# Fitting a nanobody to a NUDIX domain-containing protein

The nanobody covers a patch of this NUDIX domain-containing protein built around a β-strand, with a loop on one side and a short helix on the other. The surface mixes hydrophobic side chains, acidic ones and exposed backbone.

Target sequence: MPEPCVGAVLLWDGALLLVKRGQEPGIGQWSLPGGRLEPQEAWQDGVEREVQEETGLKVNCGEFVGWVERSVAGHRYLIADFFVTTEDPSGATPGDDAGDLTFVDPEQIKSLELTAGLEEFLFQHSVLTP

Starting nanobody: QVQLVESGGSLVQPGGSLRLSCAASGRTFSTFSMGWFRQAPGKEREFVAAINWNGDSTNYADSAKGRFTLSRDNTKNTVYLQMNSLKPDDTAVYYCAAARLFSTRLPEALVKYWGQGTQVTVSS

Modelled complex:
């Protein structure tokens, strides 16, 4: 029974917003902002809420990017990723559960340790280009 | 594109003080953590100090702690490195650096923009 999750793809001036995980699984690795849906929460509301909680940014949910499935330590997750937009990235700061955040340019992404499968997902959906 | 222009490098006697400035031109200064690296002759470039993009956290190399103070003014797109109690070992070219990483633990590989450098010479 996979847990429903959301993730956000925010591109600002060509750079991708990533957060450093402060919690297991994957503590210290970089991922899209996101997390579990709350009960009865719409997907789009969930992605906007998670971005706010993890980064302090107000965003508007846009088009669906794709699905990601993950299995970690016996837990299964089904993640719906969406493009999001912000009018102003100023004041972005890691939330209590995030260890760090970056707007990484595609050419610098190899300097980050990403959660498993994230880089492939971003290339598959043309968020990154080789 | 962002350009970083350092200023304030000079010849100073040991024990003296110097203030370096780095003015950023271009967009979105408020999403860059800013810092300083330095390179002495014949040595690798090394981290000196960094300040996160909202200005509330700083990190200093051990060699700089207690002597150097980094601050930023986002209304002027400028960071300042106040260097006190300068020693001959502080002689180097100082480079302003900008990265889109919030943390002040700034690896050189994540620096996106570099200034051209300003020479600081501490000599009697």
């Amino acid at each position: 029974m996979p847990e429903p999750c959301v993730g956000a793809v925010l591109l600002w001036d060509g750079a991708l917003l990533l957060v450093k995980r402060g919690q297991e699984p994957g503590i210290g690795q970089w991922s899209l902002p996101g997390g579990r849906l709350e009960p009865q929460e719409a997907w789009q509301d969930g992605v906007e809420r998670e971005v706010q909680e993890e980064t302090g940014l107000k965003v508007n949910c846009g088009e669906f990017v794709g699905w990601v499935e993950r299995s970690v330590a016996g837990h299964r997750y089904l993640i719906a990723d969406f493009f999001v937009t912000t009018e102003d990235p100023s004041g972005a700061t890691p939330g209590d559960d995030a260890g760090d955040l970056t707007f990484v340019d595609p050419e610098q992404i190899k300097s980050l340790e990403l959660t498993a499968g994230l880089e492939e997902f971003l290339f598959q959906h043309s968020v990154l280009t080789p | 594109q962002v350009q970083l222009v350092e200023s304030g490098g000079s010849l100073v006697q040991p024990g003296g003080s110097l203030r370096l400035s780095c003015a950023a031109s271009g967009r979105t200064f408020s999403t860059f953590s800013m810092g300083w690296f330095r390179q002495a002759p014949g040595k690798e470039r090394e981290f000196v100090a960094a300040i996160n993009w909202n200005g509330d956290s700083t990190n200093y190399a051990d060699s700089a702690k207690g002597r150097f103070t980094l601050s930023r003014d986002n209304t002027k797109n400028t960071v300042y490195l106040q260097m006190n109690s300068l020693k001959p070992d502080d002689t180097a070219v100082y480079y302003c650096a900008a990265a889109r990483l919030f943390s002040t633990r700034l690896p050189e590989a994540l620096v996106k923009y570099w200034g051209q450098g300003t020479q600081v010479t501490v000599s009697s």

All structures and binding outcomes here are computational estimates, and none has been measured. Numbering runs sequentially along each chain, without an antibody scheme. Residues belong to the nanobody unless labelled as the target's. Each candidate modifies the working design, the best so far, and is judged against it.

## 1. T31→V and A109→T

T31 in CDR1 rests on target P89 and F103, while A109 in CDR3 grazes target Q108. Is this pair a predicted upgrade?

Result: No, a large downgrade. No reliable bound arrangement emerges, and the two effects cannot be separated here.

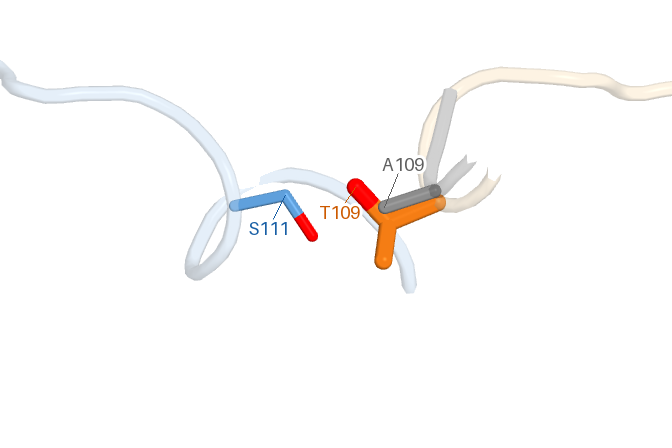
A109→T near target S111, with the old side chain gray, the new one orange and target residues blue. In every panel, a dashed line is a polar contact in that particular model; the discussion ignores those that don't recur across predictions.

## 2. R27→N and L110→T

R27 in CDR1 forms a salt bridge with target D13. L110 in CDR3 lies against target L112, and its backbone hydrogen-bonds to target Q108. Would these changes disrupt binding?

Result: Yes, predicted binding weakens. N27 holds no steady contact and T110 only brushes target Q108. Losing either the charge pair or the hydrophobic contact could be responsible.

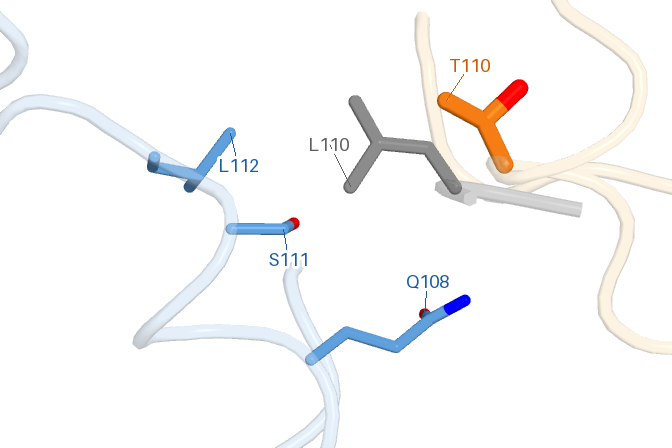
L110→T with target Q108, S111 and L112.

## 3. S103→T

The backbone of S103 in CDR3 hydrogen-bonds to target D100. Is predicted binding better, worse or the same with threonine?

Result: Much worse, with no dependable placement. The added methyl group may crowd a position with little room.

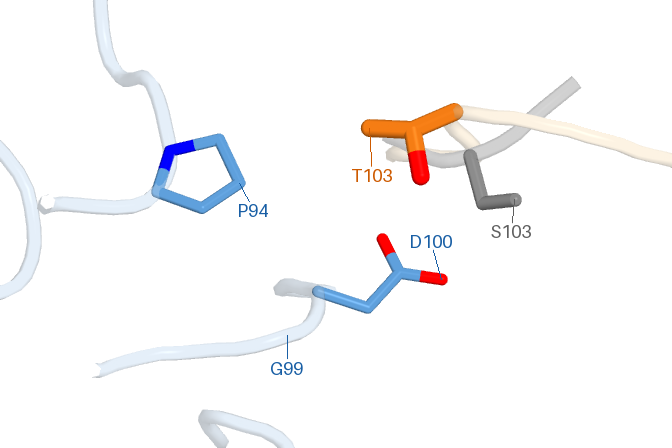
S103→T overlaid on the earlier design's pose, with target P94, G99 and D100.

## 4. S30→A, T31→P and R100→L

In CDR1, S30 skims target S90 and T31 meets target P89 and F103. R100 in CDR3 pairs with target D13, touches target A15 and F103, and makes backbone hydrogen bonds to target T102 and F103. Is modelled binding tighter or looser?

Result: Looser. The new contacts are uncertain, but leucine cannot form the salt bridge and proline may distort CDR1.

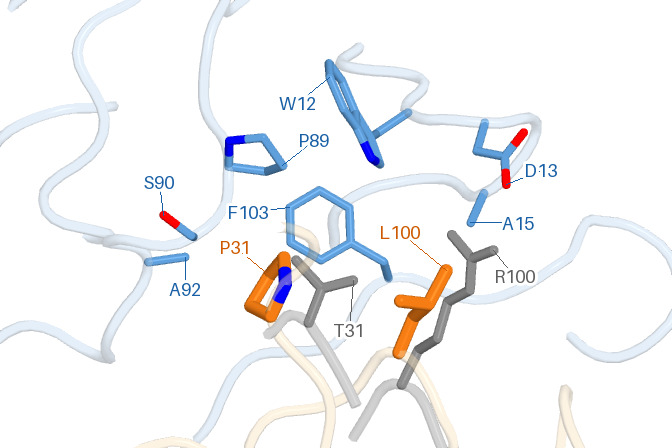
R100→L and T31→P with target D13, P89 and F103.

## 5. A109→T

A109, in light contact with target Q108, now changes alone. Is this a predicted upgrade?

Result: No, a downgrade, with no trustworthy contacts to explain it. Candidate 1 falls further, suggesting that T31→V adds a cost in that setting.

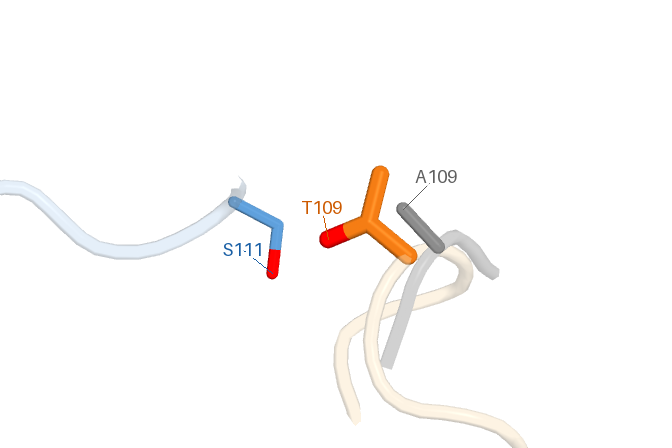
A109→T beside target S111.

## 6. S30→A, T31→V and W53→Y

S30 and T31 sit at target S90 and P89 respectively. W53 in CDR2 covers target A92, L101 and F103 and hydrogen-bonds to the backbone of target A92. Would these changes disrupt binding?

Result: Yes, severely in the prediction, which finds no settled complex. Tyrosine may lack tryptophan's reach, though its effect is not isolated.

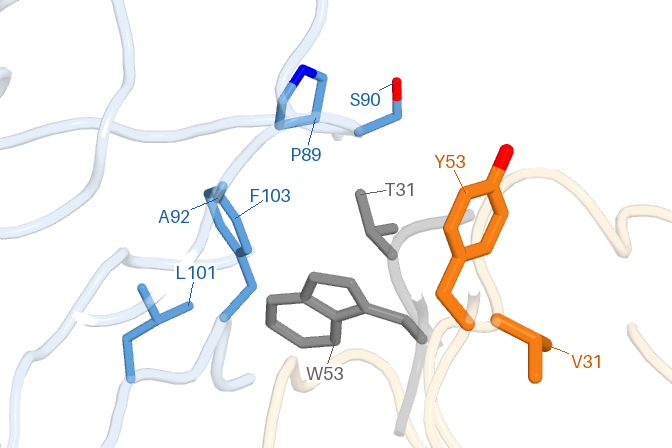
W53→Y and T31→V with target P89, A92, L101 and F103.

## 7. N54→G

N54 in CDR2 just reaches target T93. Is predicted binding better, worse or the same with glycine?

Result: Better, and G54 enters the working design. It makes no steady contact, so contacts do not explain the gain. Removing asparagine might ease the turn beside W53.

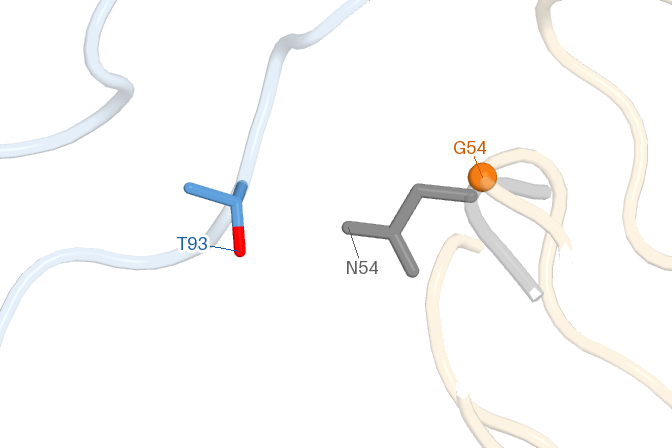
N54→G beside target T93.

## 8. L101→F

L101 in CDR3 leans on target W30. Relative to the working design, is modelled binding tighter or looser?

Result: Looser. F101 reaches target W30, T102 and L112, and F102 gains a backbone hydrogen bond to target D100. However, A109 and V111 lose theirs to target Q108, suggesting that the ring displaces that part of CDR3.

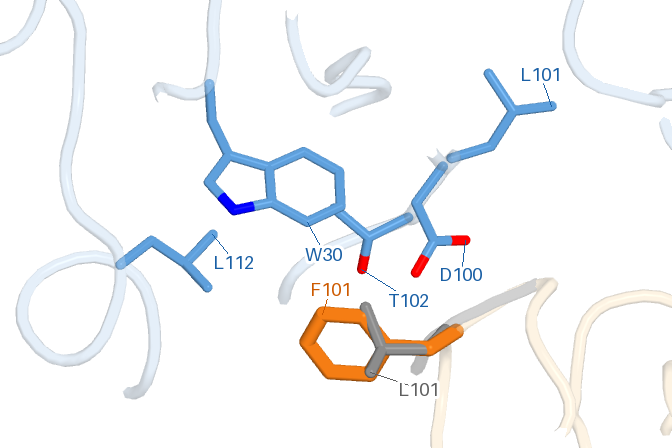
L101→F with target W30, T102 and L112.

## 9. T31→V, R100→F and K112→R

T31 touches target P89 and F103. R100 now forms its salt bridge with target D105, while K112 in CDR3 pairs with target D105 and E107. Is this trio a predicted upgrade?

Result: No, a steep downgrade without a credible bound structure. Disturbed charge pairing is one possibility, but no single change can be blamed.

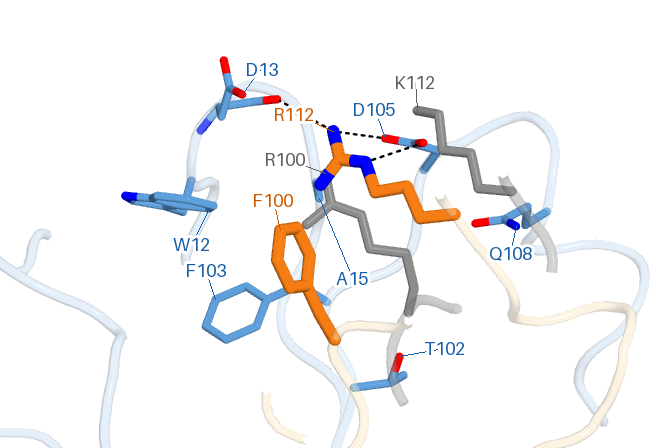
R100→F and K112→R with target D13, F103 and D105.

## 10. T31→W, G54→H and R100→A

T31 rests on target P89 and F103, and G54 has no steady partner. R100 engages target T102, F103 and D105. Would these changes disrupt binding?

Result: No, they enhance predicted binding, and all three are kept. W31 adds contact with target W12. H54 lies against target G91 and hydrogen-bonds to target T93 and the backbone of target A92. A100 makes backbone hydrogen bonds to target T102 and F103. Together these apparently outweigh losing R100's salt bridge and the one from K112 to target E107.

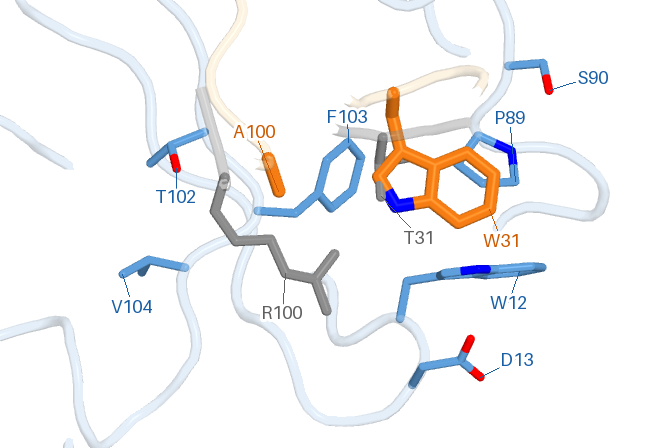
R100→A and T31→W with target W12, P89, T102 and F103.

## 11. H54→R, A100→P and V111→R

H54 holds target G91, A92 and T93. In CDR3, backbone hydrogen bonds join A100 to target T102 and F103, and V111 to target Q108. Is predicted binding better, worse or the same?

Result: Far worse, with the placement unresolved. Proline lacks a backbone NH and may spoil strand pairing, although either arginine could also contribute.

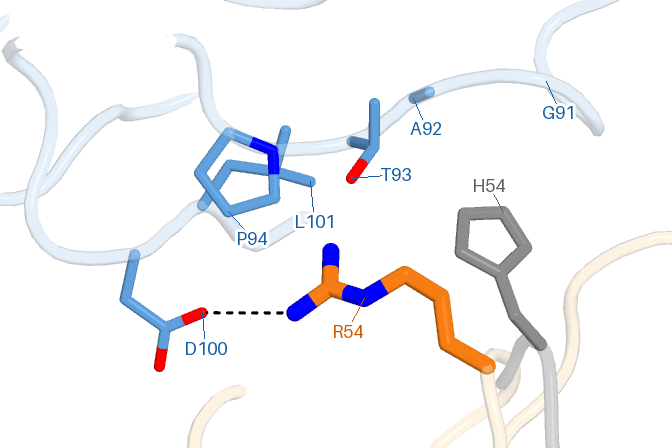
H54→R with target G91, A92 and T93.

## 12. L101→M and S103→L

L101 contacts target W30 and D100, and S103's backbone bonds to that same aspartate. Is modelled binding tighter or looser?

Result: Much looser, and no convincing complex forms. Candidate 3 makes bulk at position 103 a suspect, without clearing methionine.

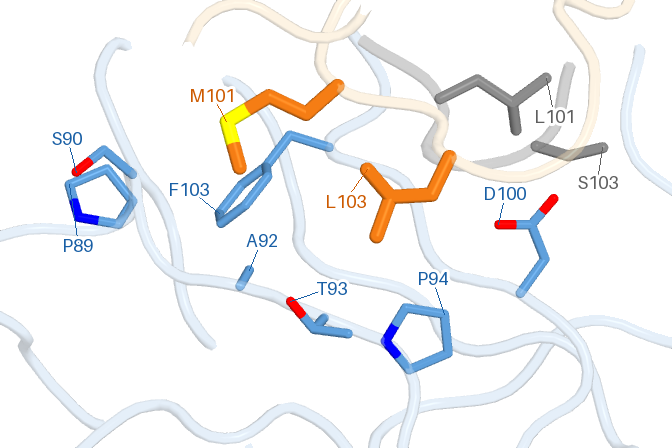
L101→M and S103→L with target P94, D100 and F103.

## 13. W31→V and L101→I

W31 spans target W12, P89 and F103, while L101 meets target W30 and D100. Is this pair a predicted upgrade?

Result: Yes, an upgrade, and both are carried forward. V31 retains target P89 and F103, and I101 adds target T102 to leucine's contacts. Isoleucine's branching may fit the strand better, though the credit cannot be divided. Valine at position 31, previously seen only in losing combinations, is tolerated here.

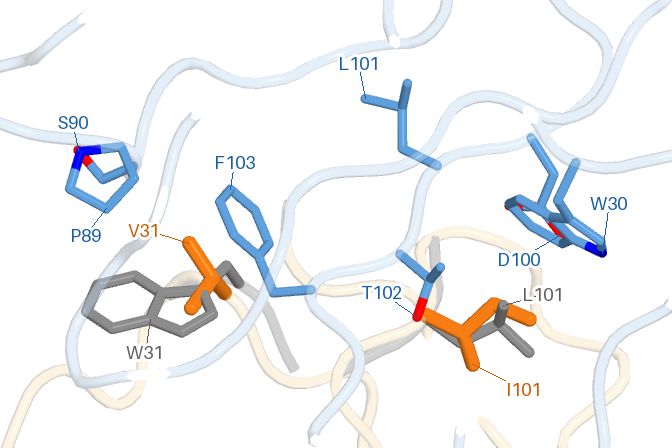
L101→I and W31→V with target W30, P89, T102 and F103.

## 14. V31→S, F102→L and L110→D

V31 covers target P89 and F103, and L110 touches target L112. F102 in CDR3 nestles against target T93, P94 and L101, pairing backbones with that leucine. Would these changes disrupt binding?

Result: Yes, predicted binding drops sharply, leaving no reliable arrangement. All three reduce hydrophobic surface, a plausible shared cause.

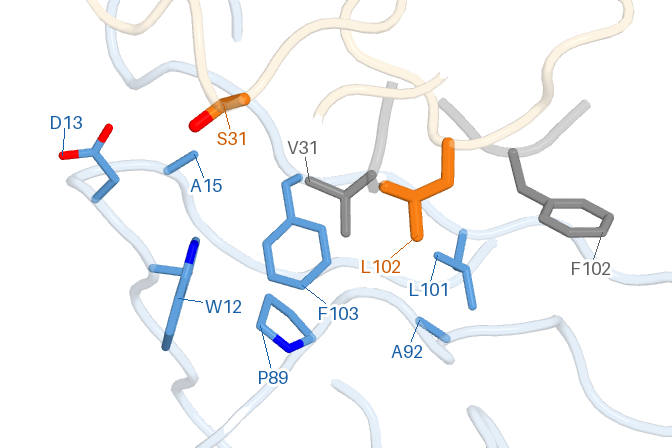
F102→L and V31→S with target P89, L101 and F103.

## 15. S30→P, A100→G and S103→R

S30 contacts target S90, A100 sits against target F103, and S103 hydrogen-bonds to target D100 through both backbone and side chain. Is predicted binding better, worse or the same?

Result: Far worse. P30 adds target P89, and R103 reaches target P94 and the backbone of target G99. The backbone bonds persist, but G100 no longer packs against target F103 and serine's side-chain bond disappears. Those losses may outweigh the additions.

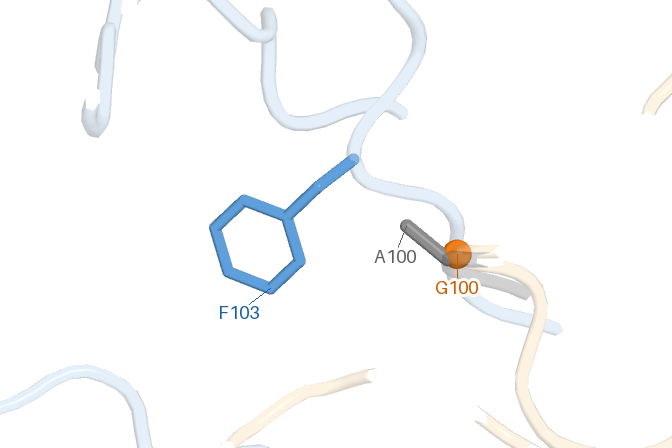
A100→G beside target F103.

## 16. V31→L, I101→S and K112→T

V31 meets target P89 and F103, I101 meets target W30, D100 and T102, and K112 pairs with target D105. Is modelled binding tighter or looser?

Result: Much looser, with no secure placement. Serine offers little hydrophobic surface and threonine no charge, so either could matter, as could the longer leucine.

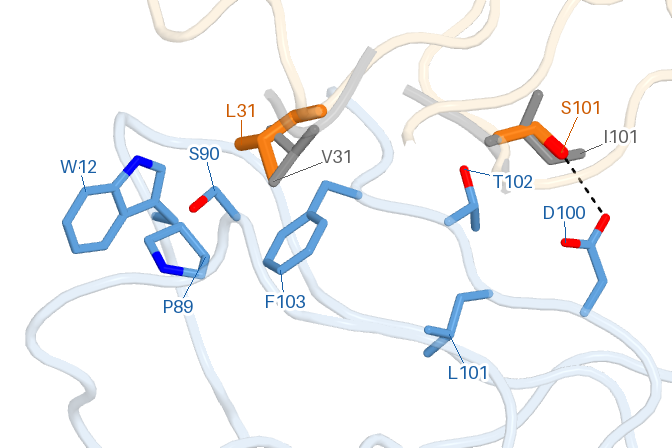
V31→L and I101→S with target P89, D100, T102 and F103.

## 17. L110→K

L110 rests against target L112, its backbone bonded to target Q108. Is lysine a predicted upgrade?

Result: No, a large downgrade. K110 only grazes target S111 and L112. Elsewhere, W53 loses its hydrogen bond to target A92, A100 its packing against target F103, and I101 its contact with target W30. Leucine probably helps seat the whole nanobody.

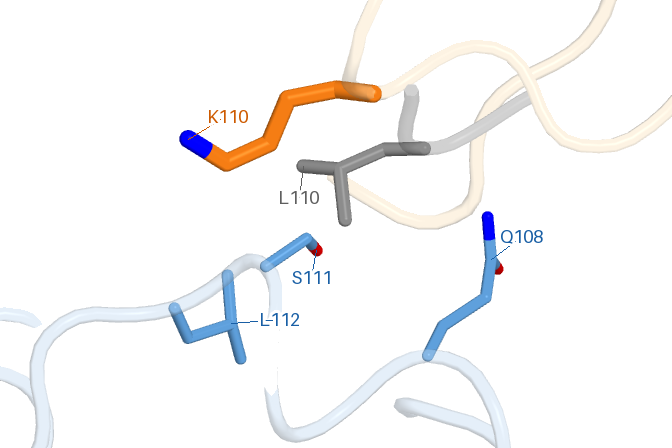
L110→K with target Q108, S111 and L112.

## 18. I101→H

I101 fits against target W30, D100 and T102. Would histidine disrupt binding?

Result: Yes, predicted binding weakens. H101 still touches target W30 and hydrogen-bonds to target D100 and T102, but F102 and L110 lose their backbone bonds to target D100 and Q108 respectively. As with phenylalanine, a ring here seems to shift CDR3.

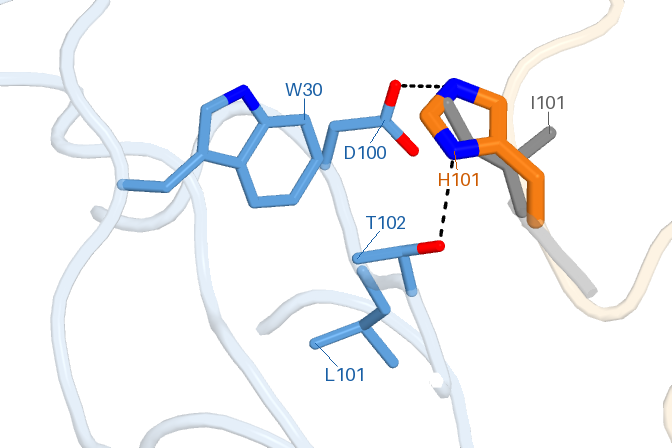
I101→H with target W30, D100 and T102.

## What the target asks of a binder

The best design is candidate 13, predicted to bind far better than the start. It carries T31→V, N54→H, R100→A and L101→I.

Final nanobody: QVQLVESGGSLVQPGGSLRLSCAASGRTFSVFSMGWFRQAPGKEREFVAAINWHGDSTNYADSAKGRFTLSRDNTKNTVYLQMNSLKPDDTAVYYCAAAAIFSTRLPEALVKYWGQGTQVTVSS

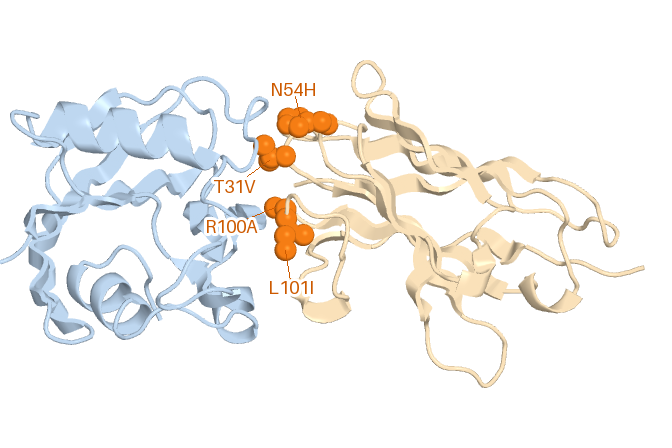
The final complex, with the target pale blue, the nanobody pale orange and side chains that differ from the start as orange spheres.

The predictions favor a CDR3 whose backbone hydrogen-bonds along target D100 to F103 and, through positions 109 to 111, to target Q108. The favored side chains are a compact A100, a branched aliphatic I101, an aromatic F102, a small polar S103, a small A109 and a hydrophobic L110. Around them, V31 and W53 cover target F103, H54 hydrogen-bonds to the target's loop, and the positive R27 and K112 pair with target D13 and D105. Several of these preferences rest only on combined changes.

The clearest predicted liabilities are threonine at 103 or 109, a ring at 101 and lysine at 110. Extra side-chain contacts tend not to pay when they cost CDR3 its backbone hydrogen bonds.